The target is an amidohydrolase family protein from Bacillaceae.

Target sequence: MQLVVHAMGDRAIDLIVDTFYEETAWLNDAPSVRIEHAAMPTVRALQKAAKWGIGFVPQPISLFCEIESYLENLGLEKTQTLYGVQTFLQRGIATALSSDAPATSWAEAANPFVTRQAAVTRMAYDGTDLGAAERISVGQALQLYTA

Starting minibinder sequence: MRVWLIRRRGRLTLIINLDDPPDMHPSINRVRASLDLRRASAGERALFLRPARMIIRRAIRRGYPPTIEVIDEN

This is the structural model for those sequences.
Amino acid sequence: MQLVVHAMGDRAIDLIVDTFYEETAWLNDAPSVRIEHAAMPTVRALQKAAKWGIGFVPQPISLFCEIESYLENLGLEKTQTLYGVQTFLQRGIATALSSDAPATSWAEAANPFVTRQAAVTRMAYDGTDLGAAERISVGQALQLYTA
Amino acid sequence: MRVWLIRRRGRLTLIINLDDPPDMHPSINRVRASLDLRRASAGERALFLRPARMIIRRAIRRGYPPTIEVIDEN
Repeated sequence: MQLVVHAMGDRAIDLIVDTFYEETAWLNDAPSVRIEHAAMPTVRALQKAAKWGIGFVPQPISLFCEIESYLENLGLEKTQTLYGVQTFLQRGIATALSSDAPATSWAEAANPFVTRQAAVTRMAYDGTDLGAAERISVGQALQLYTA
Repeated sequence: MRVWLIRRRGRLTLIINLDDPPDMHPSINRVRASLDLRRASAGERALFLRPARMIIRRAIRRGYPPTIEVIDEN
């Protein structure tokens, strides 16, 4: 059985990664631990997750839909690094995308094209730049969405 | 730190908010994991409960004083 944990913030992700980083994996064909959201991992958490095979399932649609909240709470610079799908791929982290319809008022939240658009363009619904460095290709988005 | 372990409607849920109030706003440093007890084997229950305990113990060792609540609605 894969352990699935929802963790968004850096300290929550660190807690999960540090808890299981030293543990023996119990699955052979998949990550034994998977972190849903994984919005703002530290560099240290990324290194450990890559080394020990902890999986991440980021949700860039959350940035697309909730941009005002992220800007208000975190500011633009930090927001542009959230859900860093390109960084996860470059560090060799087992990564998947999910449309996971968040508790949002958006009628389009269940639309898989919106999820892929958010990951590929890194543009919010209002045109805010979510960080071009974290863009992925359409082909990458399709592969991760079926992973 | 606030910790909930909730057993409700055949589901066991662990919730940890690392940022304990006063703001009462949802914390981005929240951990949540759950298991469907109705479909889980005894081994799968053990594979959830042990990791859940490990997470809580590490949080305590990091100096997050816990308030722990157990809710069993069976």

All structures and changes in binding described here are predictions, not measurements.

The first mutant carries D19->S in a binder loop, and its predicted affinity is essentially unchanged. The aspartate forms a salt bridge with target R11, which the short, neutral serine only grazes. Binder L18 gains a backbone hydrogen bond to R11, which may compensate. The starting design remains the parent, the best design so far and the base for the next change.

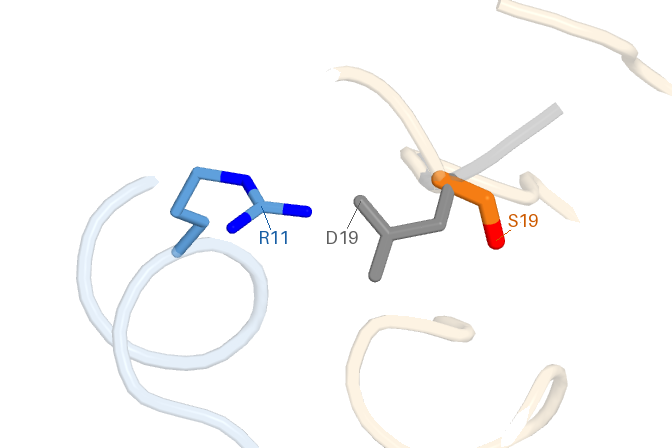
D19->S beside target R11, with the old side chain gray, the new one orange and target residues blue. Only one of the repeated predictions is pictured each time, with dashes for its possible hydrogen bonds; the text goes by what most predictions agree on, which may be fewer bonds.

The loop change N29->I is expected to reduce affinity sharply. Asparagine lies against target G9 and R11 and hydrogen-bonds to the backbone of D10, R11 and A12. Isoleucine has no polar side-chain group to make such bonds, a likely cause of the loss. The mutant has no reliably predicted binding arrangement, so its own contacts are unknown, and it is discarded.

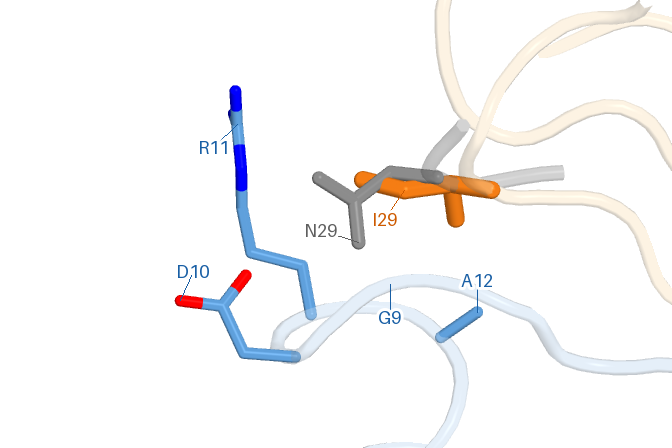
N29->I with target G9, D10, R11 and A12.

With L35->E, in the binder's third strand, expected affinity falls steeply. Leucine rests against target M1, whereas glutamate finds no lasting partner. The binder shifts, and its E44 and P51 lose their contacts with target M1 and L3. A charge is probably ill suited to this nonpolar patch, and the parent keeps its leucine.

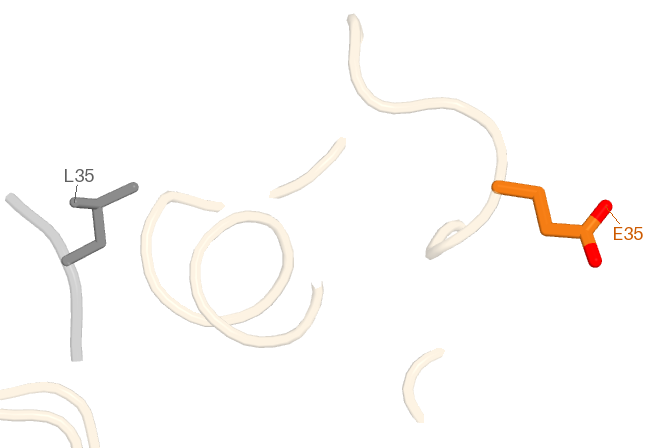
L35->E, with the old binder superimposed on the new pose.

In the same strand, R32->E is expected to leave affinity about where it was. The arginine side chain touches target H6 and hydrogen-bonds to it. Glutamate gives up both interactions but preserves the bond between the two backbones. That this charge reversal is tolerated suggests the main chain does the important work. The change is not adopted.

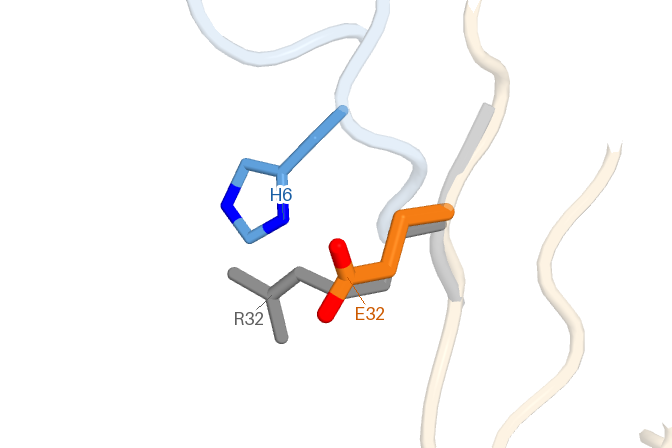
R32->E next to target H6.

E44->D, in the binder's first helix, is expected to enhance affinity. Aspartate keeps the negative charge on a side chain one methylene shorter. Both residues lie against target M1, so the contacts do not explain the gain. This mutant becomes the parent.

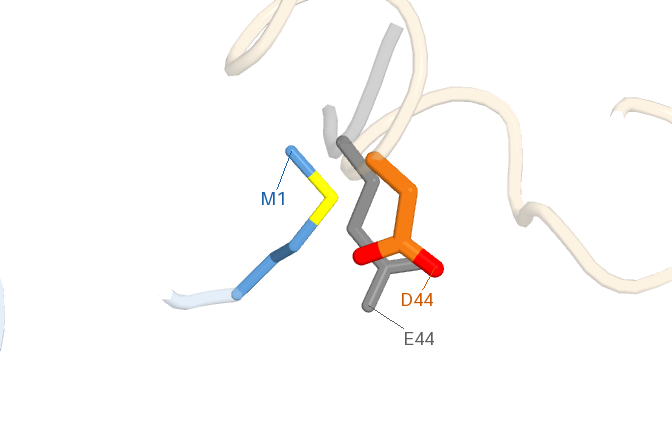
E44->D next to target M1.

Farther along that helix, R62->K is also expected to enhance affinity. Lysine preserves arginine's packing and salt bridge with target D18 and additionally touches target L15. Its flexible hydrocarbon stem may settle against the leucine while its charged tip serves the aspartate. The gain comes although binder L18 loses contact with target A12 and binder R58 loses its hydrogen bond to the D18 backbone. The parent now carries D44 and K62.

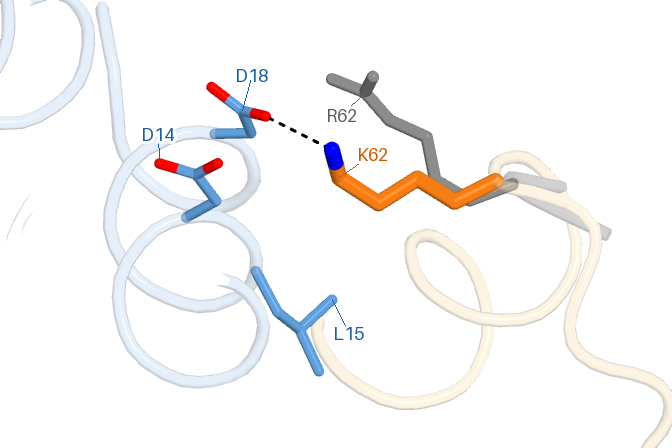
R62->K with target D14, L15 and D18.

T67->I, in the binder's fourth strand, makes no appreciable difference to predicted affinity. Neither residue has a sustained contact with the target, so the added hydrophobic surface appears to have nothing to bind. Threonine stays.

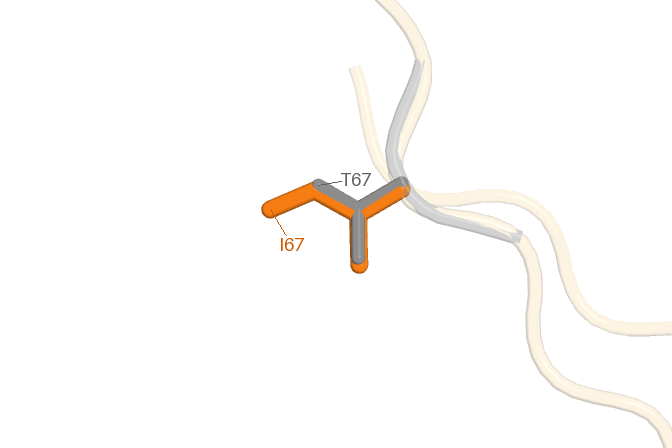
T67->I in the binder's fourth strand.

The strand change R32->V is expected to be neutral for affinity. Valine loses arginine's packing against target H6 but, like glutamate earlier, retains the backbone hydrogen bond. Positive, negative and nonpolar side chains thus all serve here, as fits a contact made through the main chain. The parent is unchanged.

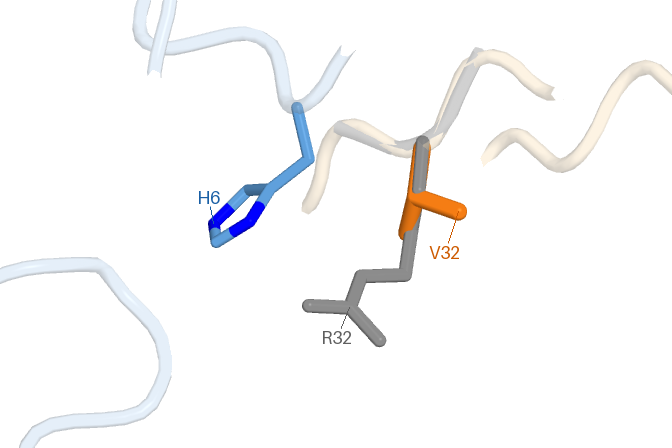
R32->V next to target H6.

For I55->M, in the first helix, the prediction is again similar affinity. The branched isoleucine covers target L15, I16, T19 and F20, while the unbranched methionine reaches only T19 and F20. The binder's own I16 picks up a contact with target L15, perhaps making up part of the difference. Isoleucine is retained.

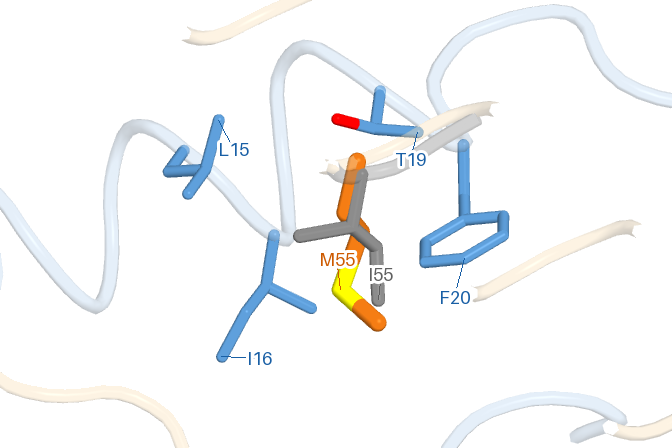
I55->M among target L15, I16, T19 and F20.

Lengthening a binder loop residue with D23->E is not expected to alter affinity appreciably. Aspartate has no regular partner on the target, whereas glutamate forms a salt bridge with R11. An ion pair must repay the cost of stripping water from both charges, which may be why this one brings no net benefit. It is not carried forward.

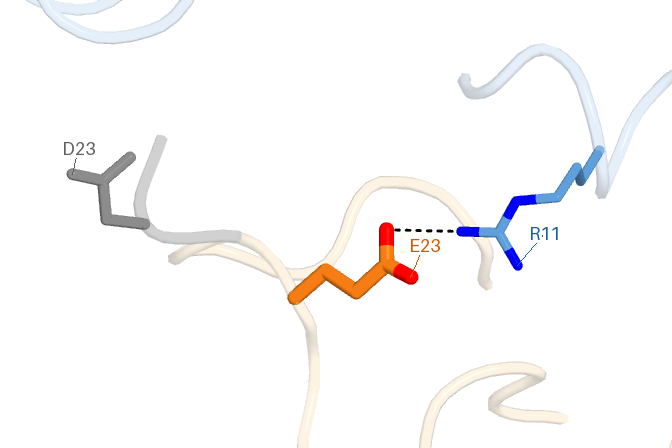
D23->E and target R11, with the old binder superimposed on the new pose.

Y64->W, in the loop after the first helix, is expected to reduce affinity. Tyrosine hydrogen-bonds to target R11, while the larger tryptophan, which lacks the hydroxyl, leans on target L15 instead. Binder D19 also trades its salt bridge with R11 for a backbone hydrogen bond. Disturbing both interactions with R11 plausibly outweighs the additions, which include binder I28 touching target M8 and binder R58 bonding to the backbone of target D18. The mutant is set aside.

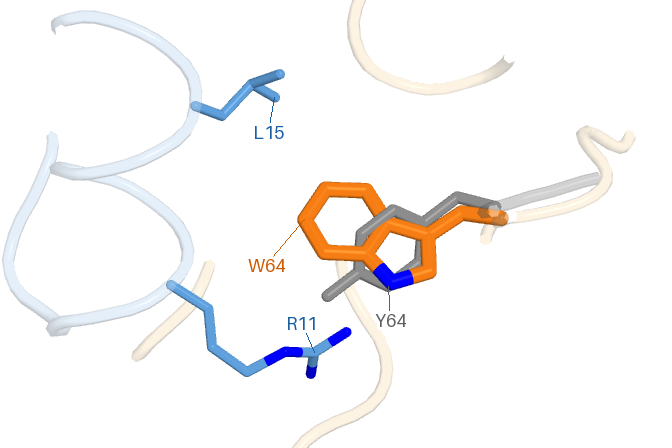
Y64->W with target R11 and L15.

Expected affinity drops with L18->K, in a binder loop. Leucine packs against target R11, but lysine makes no persistent contact, possibly because the two positive charges repel. The binder moves, losing the D19 salt bridge with R11 and the packing of its L47 and M54 on target M1 and F20. New contacts, including a salt bridge from binder R50 to target E23, apparently fail to compensate. Leucine stays.

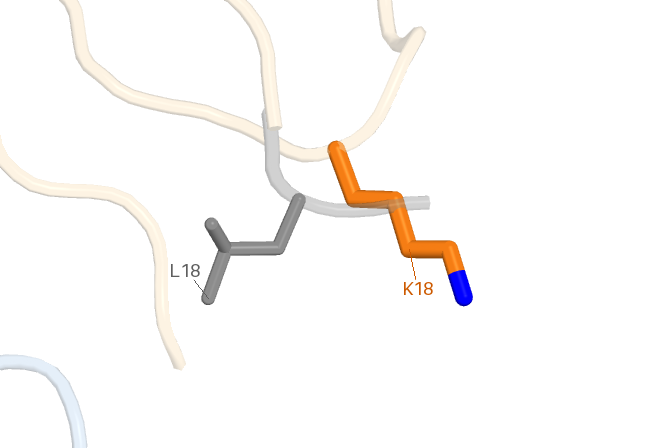
L18->K, with the old binder superimposed on the new pose.

R30->I, in the third strand, leaves predicted affinity much the same. Both side chains only brush target H6, A7, M8 and A12, so their chemistry probably matters little. Binder L18 and I28 gain packing on target L15 and G9, respectively, without evident benefit, and the parent stands.

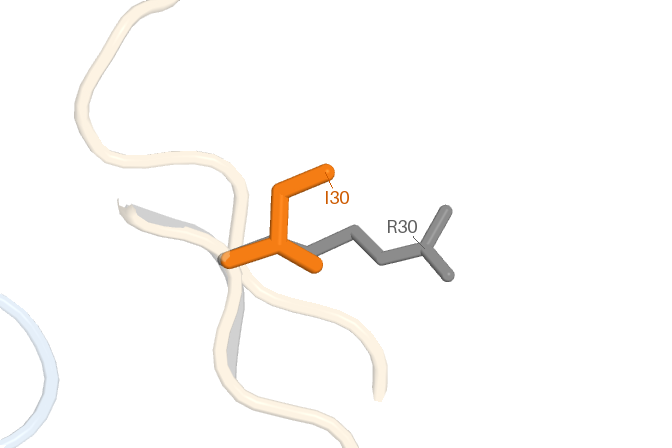
R30->I in the binder's third strand.

Removing a loop charge with D23->N is expected to have little effect on affinity. Like aspartate, asparagine makes no consistent contact with the target. Together with the glutamate mutant, this suggests that binder position 23 contributes little. Aspartate is kept.

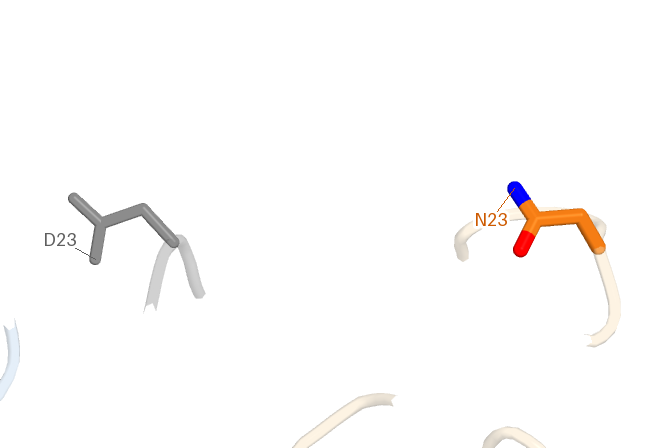
D23->N, with the old binder superimposed on the new pose.

N29->W, in a binder loop, is expected to reduce affinity. Tryptophan spreads over target G9, D10, R11 and M40, but forfeits the hydrogen bonds that the parent's asparagine makes to the R11 and A12 backbone. Binder D19 and Y64 lose their polar links to R11, and binder I28 leaves M40. As with isoleucine, the likely lesson is that hydrophobic bulk cannot replace a small amide bonded to the target's main chain. The mutant is dropped.

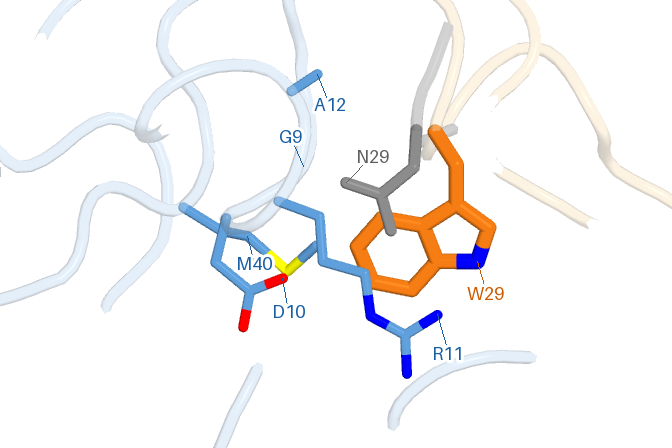
N29->W with target G9, D10, R11, A12 and M40.

With the loop change M24->W, expected affinity holds roughly level. Methionine touches only target N73, while tryptophan adds Y70 and L74, and binder H25 and I28 gain contacts around target M8 and G9. However, binder N29 loses its packing on G9 and R11 and its hydrogen bond to the R11 backbone. The gains and losses may cancel, and methionine remains.

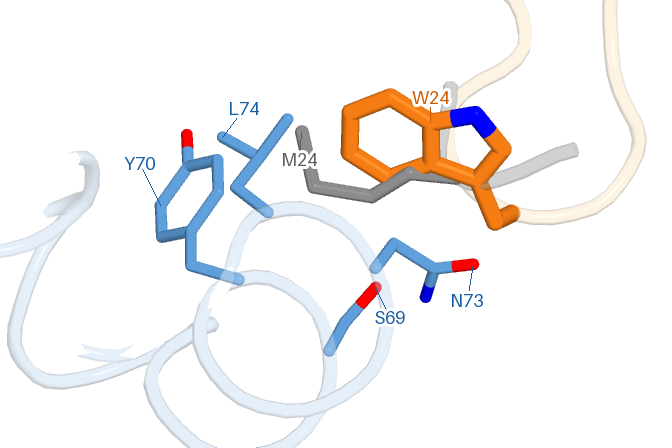
M24->W with target S69, Y70, N73 and L74.

V31->I, in the third strand, is predicted to bind about as well as the parent. Valine sits against target A12 and I16. Isoleucine, one carbon larger, keeps both and reaches target L15, which binder L18 now touches too. The site seems to accept either branched hydrophobic residue without rewarding the extra size, so valine is retained.

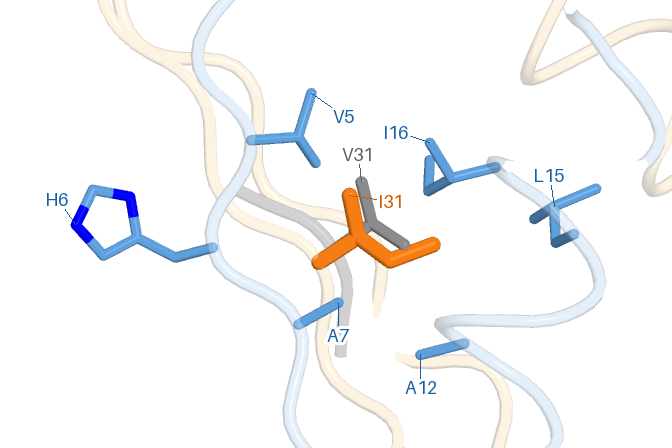
V31->I among target V5, H6, A7, A12, L15 and I16.

In the first helix, R58->F is expected to reduce affinity. Arginine extends across target L15, D18 and T19, while phenylalanine touches only the last two. Binder K62 also loses its packing on L15 and D18. A rigid, neutral ring probably suits this partly acidic surface less than a flexible, positive side chain, and it may unsettle the lysine one helical turn away. Arginine stays.

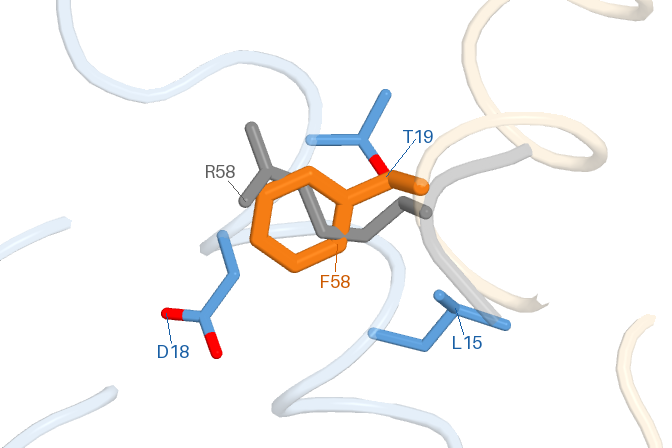
R58->F with target L15, D18 and T19.

The best design overall carries E44->D/R62->K. It is expected to bind more tightly than the starting design, and its interface is predicted with confidence.

Final sequence: MRVWLIRRRGRLTLIINLDDPPDMHPSINRVRASLDLRRASAGDRALFLRPARMIIRRAIRKGYPPTIEVIDEN

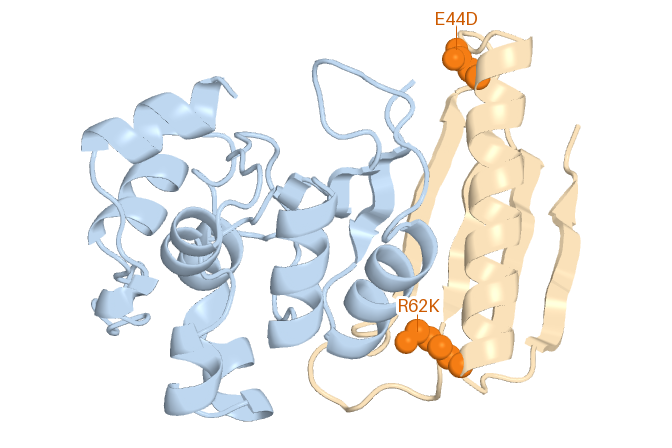
The final complex, with the target pale blue, the binder pale orange and the side chains that differ from the start as orange spheres.

The predictions favor a binder that meets the target's G9 to A12 segment with well-placed hydrogen bonds. Binder N29 supplies a small amide for the target backbone, I28 pairs its main chain with G9, and L18 and Y64 offer target R11 a nonpolar surface and a hydrogen bond. Hydrophobic replacements at binder position 29, lysine at 18 and tryptophan at 64 are best avoided. Salt bridges to R11 appear less decisive, since removing the one from position 19 or adding one from 23 changes little.

Around target M1, the predictions favor nonpolar leucine over glutamate at binder position 35, and aspartate over glutamate at 44. The hydrophobic surface of target L3, A12, L15, I16 and F20 is covered by binder V31, P51, M54, I55 and A59, with room for conservative swaps at 31 and 55. Beside target L15 and D18, long, positive side chains are preferred: arginine rather than an aromatic ring at binder position 58, and lysine rather than arginine at 62. At target H6, backbone pairing with binder position 32 seems to suffice. Extra contacts alone do not raise predicted affinity, and bulk that displaces the polar bonds around target R11 is disfavored.